Side-chain lessons from an antibody Fv modelled against a Microbispora protein

The binder covers a mixed surface on its target, a pyridoxamine 5'-phosphate oxidase family protein from Microbispora. Glycine-rich loops and short helical stretches lie there beside strands bearing nonpolar side chains. All structures and binding changes here are computed, and none has been confirmed by measurement.

Target sequence: MLRALEPRECLCLVASGGVGRVAFTGPTGPVVLPVNYTIHRGNVVFRTRLGGSIGEGALESATTMIGFEVDHIDEARREGWSVLIQGPACPVAPDELPVPGLEPWSGGDRGLYIRIVPRHITGRRIHGF

Starting Fv: VH: EVQLVESGGGLVQPGGSLRLSCAASGYNIKGYSIHWVRQAPGKGLEWIGGILPGNGKTIFSPKFKGRFTISADTSKNTAYLQMNSLRAEDTAVYYCARSTFFRILGYWGQGTLVTVSS VL: DIQMTQSPSSLSASVGDRVTITCRASSSDSLLVVHWYQQKPGKAPKLLIYSTSSLQSGVPSRFSGSRSGTDFTLTISSLQPEDFATYYCQQGKPYVTFGQGTKVEIK

Predicted structure:
């Protein structure tokens, strides 16, 4: 049984931050990778390494659309939910650093902070799977 | 290791045409945009345009739209800059560079010199 | 188009000096970021700083970047002999534009 979630419900479910997945088009096809994320000023923010697959991927400008997914599955109760947020990837402004919950690395690789501006928010709740 | 190597520069007459190549190695160009930047002798860096070879989409500086075209052949892992109606002010070293997010130009070729002279 | 006005066009400094190079953006967009490149004679540009303040791997920690209003700044905290070069700022939105360059000479 699947029930569609309203965008507000979706935003409430993801608000605490944690681990999500980013999706984008890579050189050999679609790529999905786990990231630590937070919600900052209504946007998804995550950090990646500049030389990593996300930083070297097909994403090249503020107009690049990427997907972001978070879920929670309780297998014992056979229920859960998933949320998909789609939107453009944008830089995080320098005066917004450090982002609460995503402290910058020390040392050589400072990382790259990416904001996803929610353009499309969809989600579903799962019962009896 | 990621490497970019430009070639095809040389001496050309005003009004002529030239095609530059940017041969990439160490990665697949389909997923990464490649940009062309030129530098006239003793002058600064000037962006020409770029391509995402995986879908063929291009972007150009408004200054260069019309005379220059950018293409790629993913089977040869190579991008190209076609320059037409060349003028003396097009004399420059031409670089290709691979970008990442937000047009961070992290990898550059060595450049190829184009001289436009009668 | 966002224009980047870089100053000074050149400077001379002694080893150990603090050097500051500024690029002023024609846009007040708070999301604008700037990248910094070093270029030595006869060589391609090399990325130093990305996204305004993030240091590229392998770049000495004496280099830093910051923003105040529409001014983006590259700072070399203690100039070294190998820092003789020309420096460029760059933004990429919606079109790539570079500053005019700053030549740093060691005296």
């Amino acid at each position: 049984m699947l029930r569609a979630l309203e965008p507000r419900e979706c935003l409430c479910l993801v608000a605490s931050g944690g681990v999500g997945r980013v999706a984008f088009t890579g050189p050999t096809g679609p790529v999905v990778l786990p990231v630590n994320y937070t919600i900052h000023r209504g946007n998804v923010v995550f950090r990646t390494r500049l030389g990593g697959s996300i930083g070297e991927g097909a994403l090249e400008s503020a107009t690049t659309m990427i997907g972001f997914e978070v879920d929670h599955i309780d297998e014992a109760r056979r229920e859960g939910w998933s949320v998909l947020i789609q939107g453009p990837a944008c830089p995080v402004a320098p005066d917004e650093l450090p982002v609460p919950g995503l402290e910058p690395w020390s040392g050589g690789d400072r990382g790259l902070y990416i904001r996803i501006v929610p353009r499309h928010i969809t989600g579903r709740r799962i019962h009896g799977f | 290791e990621v490497q970019l190597v430009e070639s095809g520069g040389g001496l050309v007459q005003p009004g002529g045409s030239l095609r530059l190549s940017c041969a990439a190695s160490g990665y697949n160009i389909k997923g990464y945009s490649i940009h062309w930047v030129r530098q006239a002798p003793g002058k600064g860096l000037e962006w020409i345009g770029g391509i995402l070879p995986g879908n063929g989409k291009t972007i150009f500086s408004p200054k260069f739209k019309g005379r220059f075209t950018i293409s790629a052949d993913t089977s040869k892992n190579t991008a190209y800059l076609q320059m037409n109606s060349l003028r003396a002010e097009d004399t420059a070293v031409y670089y290709c560079a691979r970008s990442t997010f937000f047009r961070i130009l992290g990898y550059w070729g060595q450049g190829t010199l184009v001289t436009v002279s009668s | 188009d966002i224009q980047m006005t870089q100053s000074p066009s050149s400077l001379s400094a002694s080893v150990g000096d603090r050097v500051t190079i500024t690029c002023r953006a024609s846009s007040s967009d708070s999301l604008l970021v700037v990248h910094w490149y070093q270029q030595k004679p006869g060589k391609a540009p090399k990325l130093l700083i990305y996204s305004t303040s993030s240091l590229q791997s392998g770049v000495p920690s004496r280099f830093s970047g910051s923003r105040s209003g529409t001014d983006f700044t590259l700072t070399i905290s203690s100039l070294q002999p190998e820092d003789f070069a020309t420096y460029y700022c760059q933004q990429g939105k919606p079109y790539v534009t570079f500053g005019q360059g700053t030549k740093v000479e060691i005296k």

Binder residues are marked VH or VL and numbered sequentially along each chain. Each step is compared with the current lead, which is initially the starting Fv.

Step 1. VH Ser99, in CDR-H3, only grazes target Glu60. Should p.Ser99Phe be adopted or avoided? Result: Avoided, as predicted binding drops. The variant cannot be placed on the target with confidence, so its contacts are unknown. A phenyl ring may be too bulky for the base of this loop.

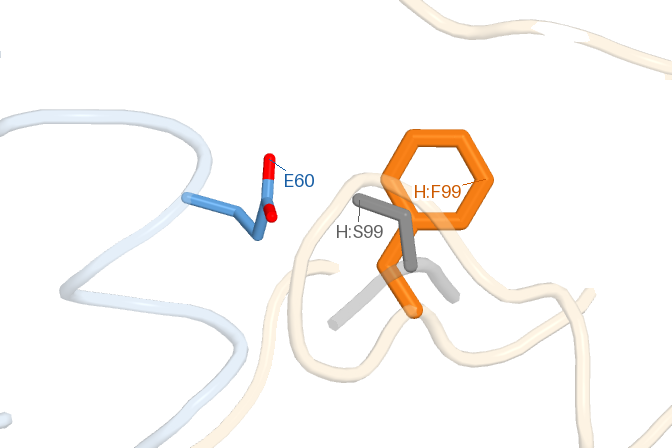
VH p.Ser99Phe near target Glu60, with the old side chain gray, the new one orange and target residues blue. These views use one predicted model apiece and draw its polar contacts as dashes; a bond that most other predictions lack is treated as absent in the text.

Step 2. In CDR-L2, VL Thr52 rests against target Pro94, and VL Ser54 brushes target Arg110 and Gly111. A colleague asks whether p.Thr52Asn with p.Ser54Ile binds more poorly or more strongly than the current lead. Which is it? Result: More poorly, by prediction. No reliable pose emerges. Asparagine may suit the proline ring less well than methyl-bearing threonine, but either replacement could be responsible.

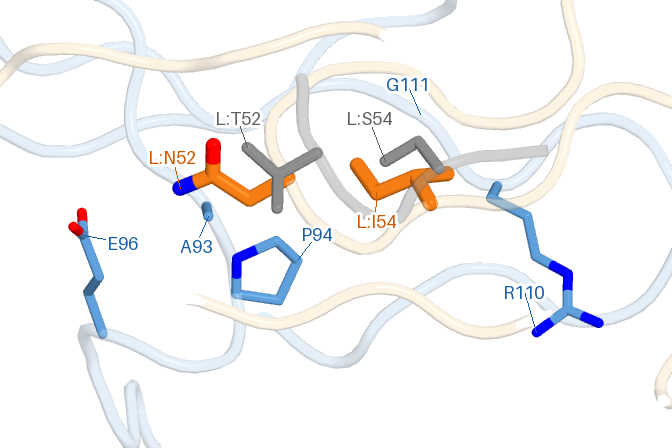
VL p.Thr52Asn and p.Ser54Ile with target Ala93, Pro94, Glu96, Arg110 and Gly111.

Step 3. VH Thr100, in CDR-H3, lightly touches target Leu50, Gly55, Glu56 and Glu60, while VL Ser54 skims target Arg110 and Gly111. Does pairing VH p.Thr100Val with VL p.Ser54Ala improve binding, or is it a liability? Result: It is a predicted liability, and the binding geometry is uncertain. Each replacement removes a hydroxyl from a partly polar neighbourhood, which may matter, though their effects cannot be separated.

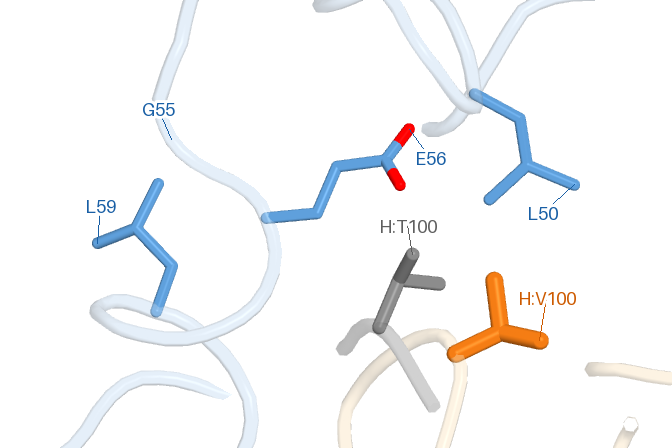
VH p.Thr100Val with target Leu50, Gly55, Glu56 and Leu59.

Step 4. VH Arg98, at the start of CDR-H3, forms a salt bridge with target Glu56. After p.Arg98His, does the Fv bind more or less avidly? Result: Less avidly, the prediction suggests, with no dependable pose. Histidine is shorter than arginine and mostly uncharged at neutral pH, so it probably cannot maintain the ion pair.

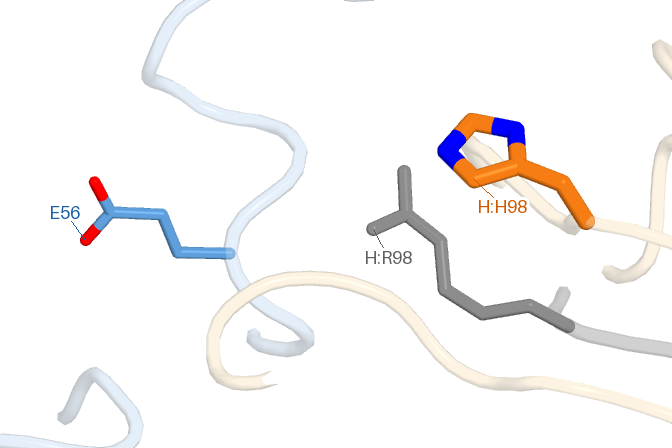
VH p.Arg98His beside target Glu56.

Step 5. VH Arg103, in CDR-H3, makes glancing contact with target Glu60 and Ser61. How does binding fare after p.Arg103Ala? Result: It is expected to weaken, and the variant's placement is unresolved. Even without a salt bridge, a positive charge may help near this acidic stretch of the target.

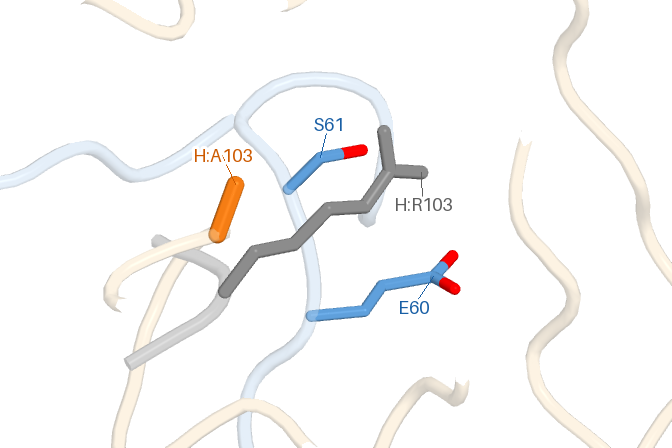
VH p.Arg103Ala near target Glu60 and Ser61.

Step 6. VH Tyr32, in CDR-H1, lies against target Glu56. Would ordering p.Tyr32Thr bring satisfaction or regret? Result: Probably regret, as computed binding gets worse. The model settles on no trustworthy arrangement. Threonine may simply be too short to reach the target loop.

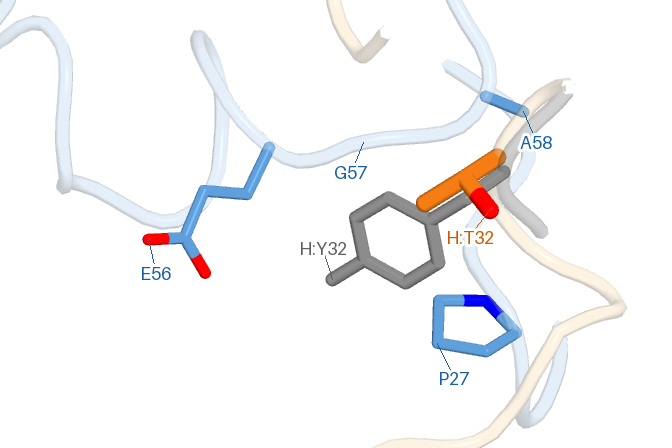
VH p.Tyr32Thr, overlaid on the earlier pose, with target Pro27, Glu56, Gly57 and Ala58.

Step 7. VH Ser33, also in CDR-H1, sits against target Glu60 and hydrogen-bonds to it. Should p.Ser33Arg be adopted or avoided? Result: Avoided, since modelled binding falls and no convincing pose is found. Arginine complements glutamate in charge, but this position may lack room for so long a side chain.

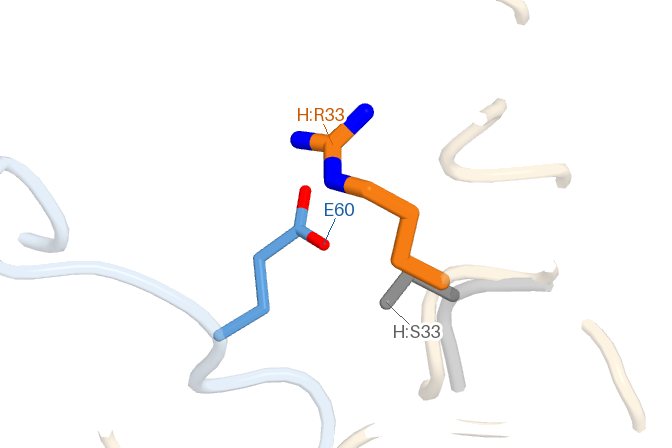
VH p.Ser33Arg, overlaid on the earlier pose, with target Glu60.

Step 8. In CDR-H3, VH Phe101 contacts target Leu59, Ala89, Leu112 and Ile114. VH Phe102 contacts target Cys90, Pro91, Leu112 and Ile114, and shares a backbone hydrogen bond with target Glu60. Should our colleague expect poorer or stronger binding from p.Phe101Ile with p.Phe102Met? Result: Poorer, according to the prediction, which leaves the pose in doubt. Both new residues are hydrophobic, so shape or the loss of both rings may matter. Neither replacement can be blamed individually.

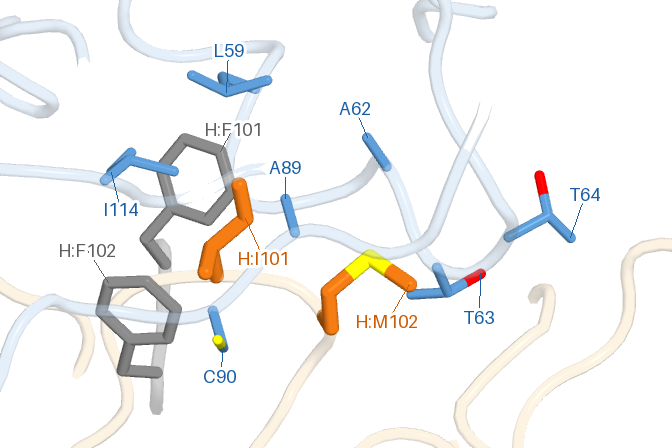
VH p.Phe101Ile and p.Phe102Met with target Leu59, Ala62, Ala89, Cys90 and Ile114.

Step 9. VH Tyr107, at the end of CDR-H3, has no persistent contact with the target. Is p.Tyr107Thr an improvement or a liability? Result: A liability in the model, which cannot position the variant reliably. Target contacts do not explain this; the ring may support the loop from within the Fv.

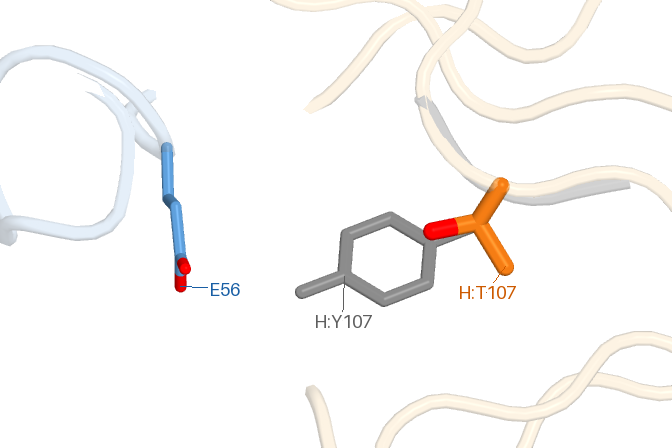
VH p.Tyr107Thr, overlaid on the earlier pose, with target Glu56.

Step 10. VH Ile104, in CDR-H3, just reaches target Leu50 and Leu112. After p.Ile104Phe, is binding more or less avid? Result: Less avid, by computation, and again without a credible pose. The leucines might seem to invite a larger hydrophobe, but a rigid ring may crowd the loop. The starting Fv remains the current lead.

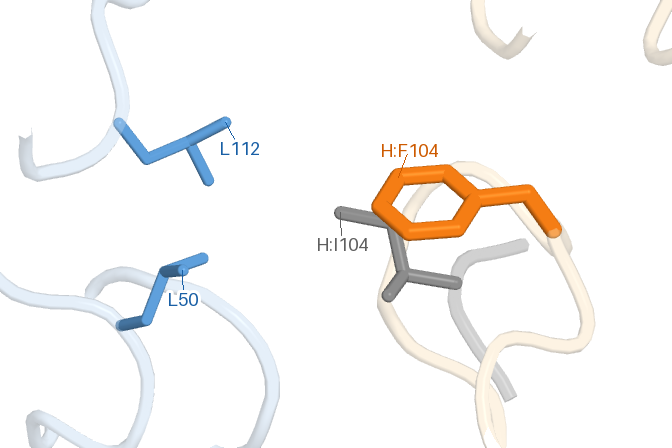
VH p.Ile104Phe near target Leu50 and Leu112.

Step 11. VH Ser33 still holds its hydrogen bond to target Glu60. How does binding fare after p.Ser33Ala? Result: Predicted binding improves, and this variant becomes the current lead. Ala33 loses the bond and only brushes target Glu56 and Leu59. VH Tyr32 trades its contact with target Glu56 for a hydrogen bond to the target Gly51 backbone, and VL Leu31 meets target Cys90. The benefit may come from this reseating more than from alanine's own contacts.

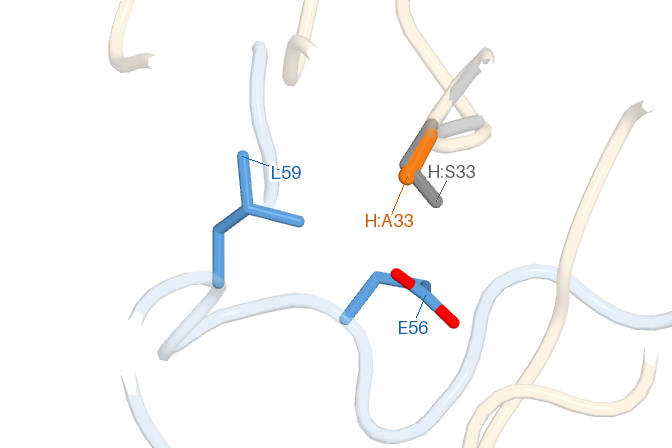
VH p.Ser33Ala with target Glu56 and Leu59, the preceding binder overlaid on the variant's pose.

Step 12. VH Tyr32 now hydrogen-bonds to the target Gly51 backbone, and VH Phe101 leans on target Ala89, Leu112 and Ile114. Would ordering p.Tyr32Arg with p.Phe101Asn bring satisfaction or regret? Result: Satisfaction, as binding is predicted to improve, and both replacements enter the current lead. Arg32 hydrogen-bonds to the backbone of target Gly51 and Gly52 and lies along target Glu56, forming a salt bridge. Asn101 hydrogen-bonds to the target Gly52 backbone and still touches target Leu112. VH Phe102 picks up target Ala89, VL Leu31 gains target Arg115, and VL Val33 gains target Val92, while VL Thr52 leaves target Pro94. Glycines leave backbone accessible, which plausibly suits these polar side chains, but the credit belongs to the pair.

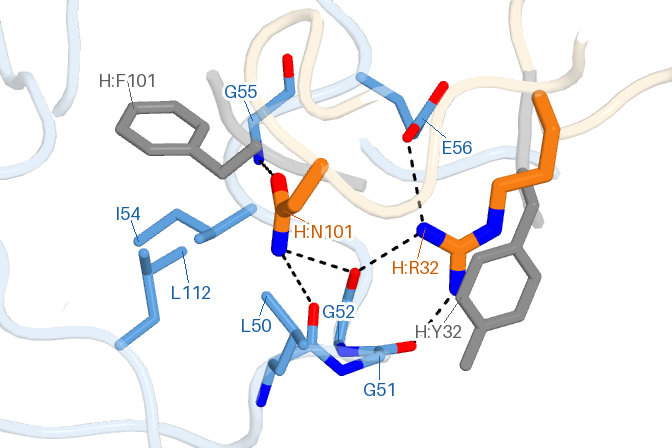
VH p.Tyr32Arg and p.Phe101Asn with target Gly51, Gly52, Ile54, Glu56 and Leu112.

Step 13. VL Lys93, in CDR-L3, rests on target Ala62. Should p.Lys93Val be adopted or avoided? Result: Avoided, because predicted binding drops sharply. Val93 still touches target Ala62, and VL Val33 even adds target Ala93, so the contacts do not account for the loss. Lysine's charge may matter near the target's acidic residues, or branched valine may distort the loop.

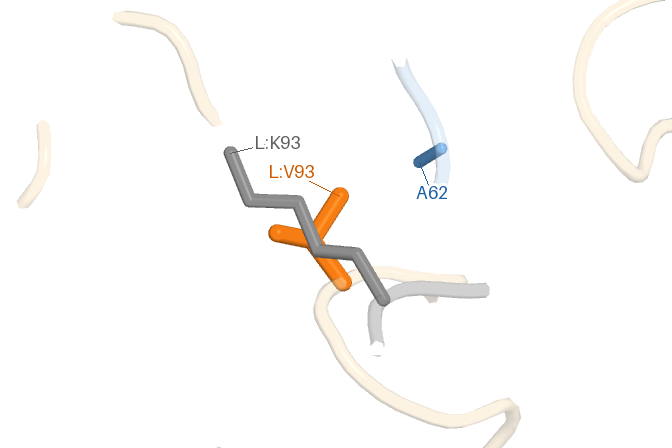
VL p.Lys93Val beside target Ala62.

Step 14. VH Ala33 sits at the fringe of target Glu56 and Leu59. Should our colleague expect p.Ala33Ser, which restores the original residue, to bind more poorly or more strongly? Result: More strongly, in the prediction, and it becomes the current lead. Ser33 now has no lasting target contact, so the contacts leave the gain unexplained. Read alongside step 11, this suggests that the choice between the two small residues depends on their neighbours.

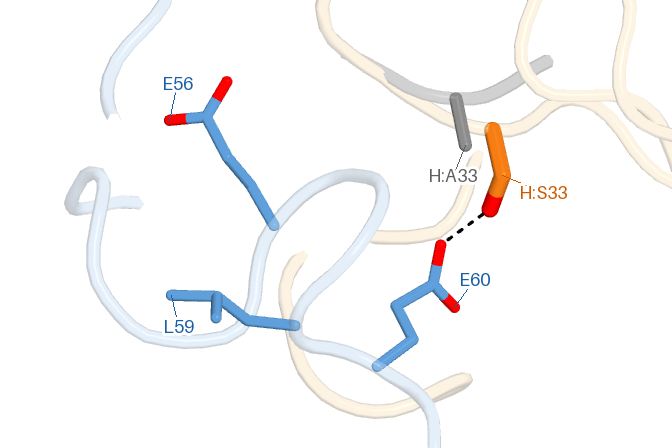
VH p.Ala33Ser with target Glu56, Leu59 and Glu60.

Step 15. VH Thr100 now nestles against target Leu50. Does p.Thr100Ile improve binding, or is it a liability? Result: It is a computed liability. Ile100 keeps the contact with target Leu50, while in CDR-H2, VH Lys57 gains target Glu60 and VH Leu52 loses target Gly57. Extra bulk may shift the fit, or the hydroxyl may be useful, which would also agree with step 3.

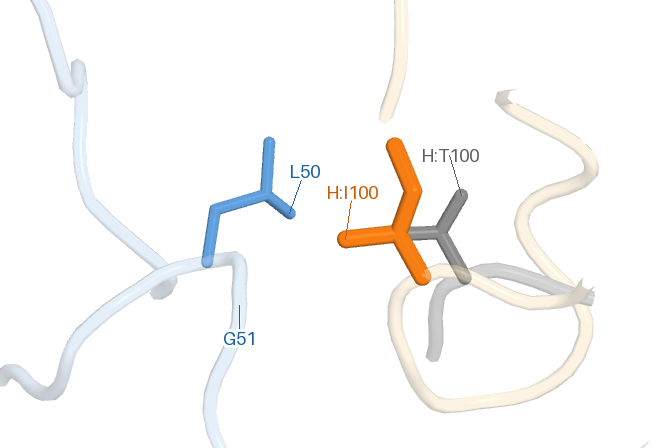
VH p.Thr100Ile with target Leu50 and Gly51.

Step 16. VL Val33, in CDR-L1, fits against target Pro91 and Val92. After p.Val33Ile, does the Fv bind more or less avidly? Result: Less avidly, the model suggests. Ile33 retains target Pro91 but loses Val92. The added carbon probably spoils a close fit against the strand and the loop that follows it.

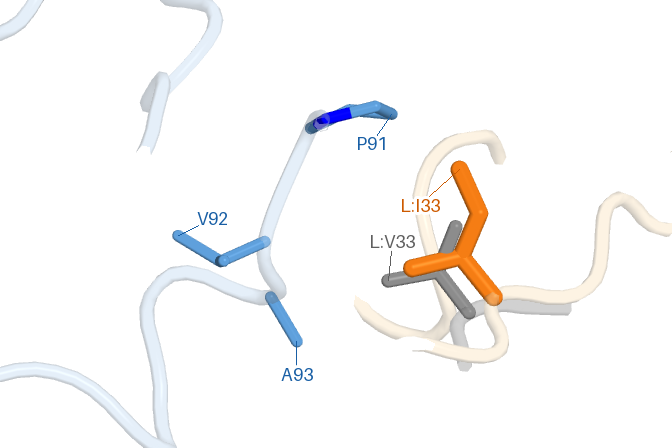
VL p.Val33Ile with target Pro91, Val92 and Ala93.

Step 17. VL Tyr50, a framework residue, lies against target Leu50, Gly111 and Leu112 and hydrogen-bonds to the Gly111 backbone. How does binding fare after p.Tyr50Phe? Result: It is predicted to weaken. Phe50 touches the same residues but has no hydroxyl for the hydrogen bond, and VL Ser53 also loses its bond to target Asp95. The hydroxyl probably helps hold this edge of the interface in register.

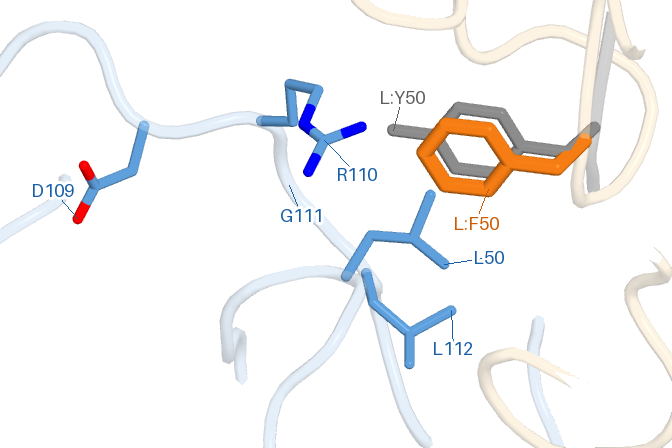
VL p.Tyr50Phe with target Leu50, Asp109, Arg110, Gly111 and Leu112.

The best design overall comes from step 14. It differs from the start only by VH p.Tyr32Arg and p.Phe101Asn, since VH position 33 has returned to serine. Its predicted binding is far better than that of the starting Fv, although the modelled interface is only moderately confident.

Final Fv: VH: EVQLVESGGGLVQPGGSLRLSCAASGYNIKGRSIHWVRQAPGKGLEWIGGILPGNGKTIFSPKFKGRFTISADTSKNTAYLQMNSLRAEDTAVYYCARSTNFRILGYWGQGTLVTVSS VL: DIQMTQSPSSLSASVGDRVTITCRASSSDSLLVVHWYQQKPGKAPKLLIYSTSSLQSGVPSRFSGSRSGTDFTLTISSLQPEDFATYYCQQGKPYVTFGQGTKVEIK

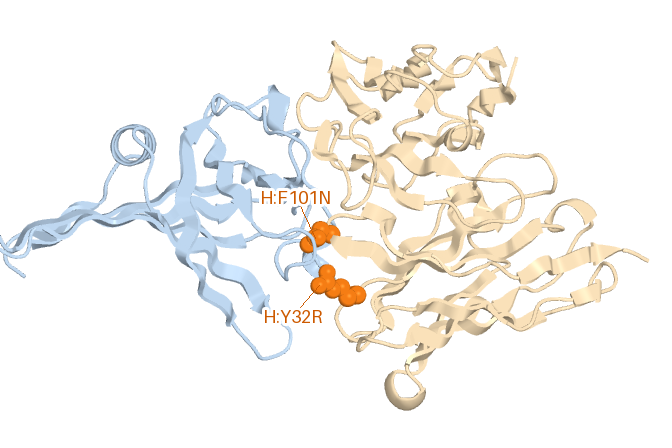
The whole final complex, with the target pale blue, the binder pale orange and side chains that differ from the start as orange spheres.

What does this target want from a binder? Along its glycine-rich loop, the predictions favor hydrogen-bonding side chains and positive charge, supplied by VH Arg32 and Asn101 together. In the final model, Arg32 engages target Glu56 and the Gly51 backbone, while Asn101 bonds to the backbone of target Gly51, Gly52 and Ile54. They also favor keeping VH Arg98 and Arg103, both tested in the starting Fv near target Glu56 and Glu60.

On the nonpolar surface, the predictions favor closely fitted shapes. VH Phe102, never replaced on its own, covers target Ala89, Pro91, Leu112 and Ile114 and shares a backbone hydrogen bond with target Gly55. Valine suits VL position 33 against target Pro91 and Val92, threonine suits VH position 100 against target Leu50, and VL Tyr50 supplies both a ring and a hydroxyl beside target Gly111.

The predictions disfavor added bulk at VH positions 33, 99, 100 and 104 and VL position 33, and threonine in place of tyrosine at VH positions 32 and 107. Above all, they favor keeping VL Lys93, whose replacement by valine brings the steepest computed loss.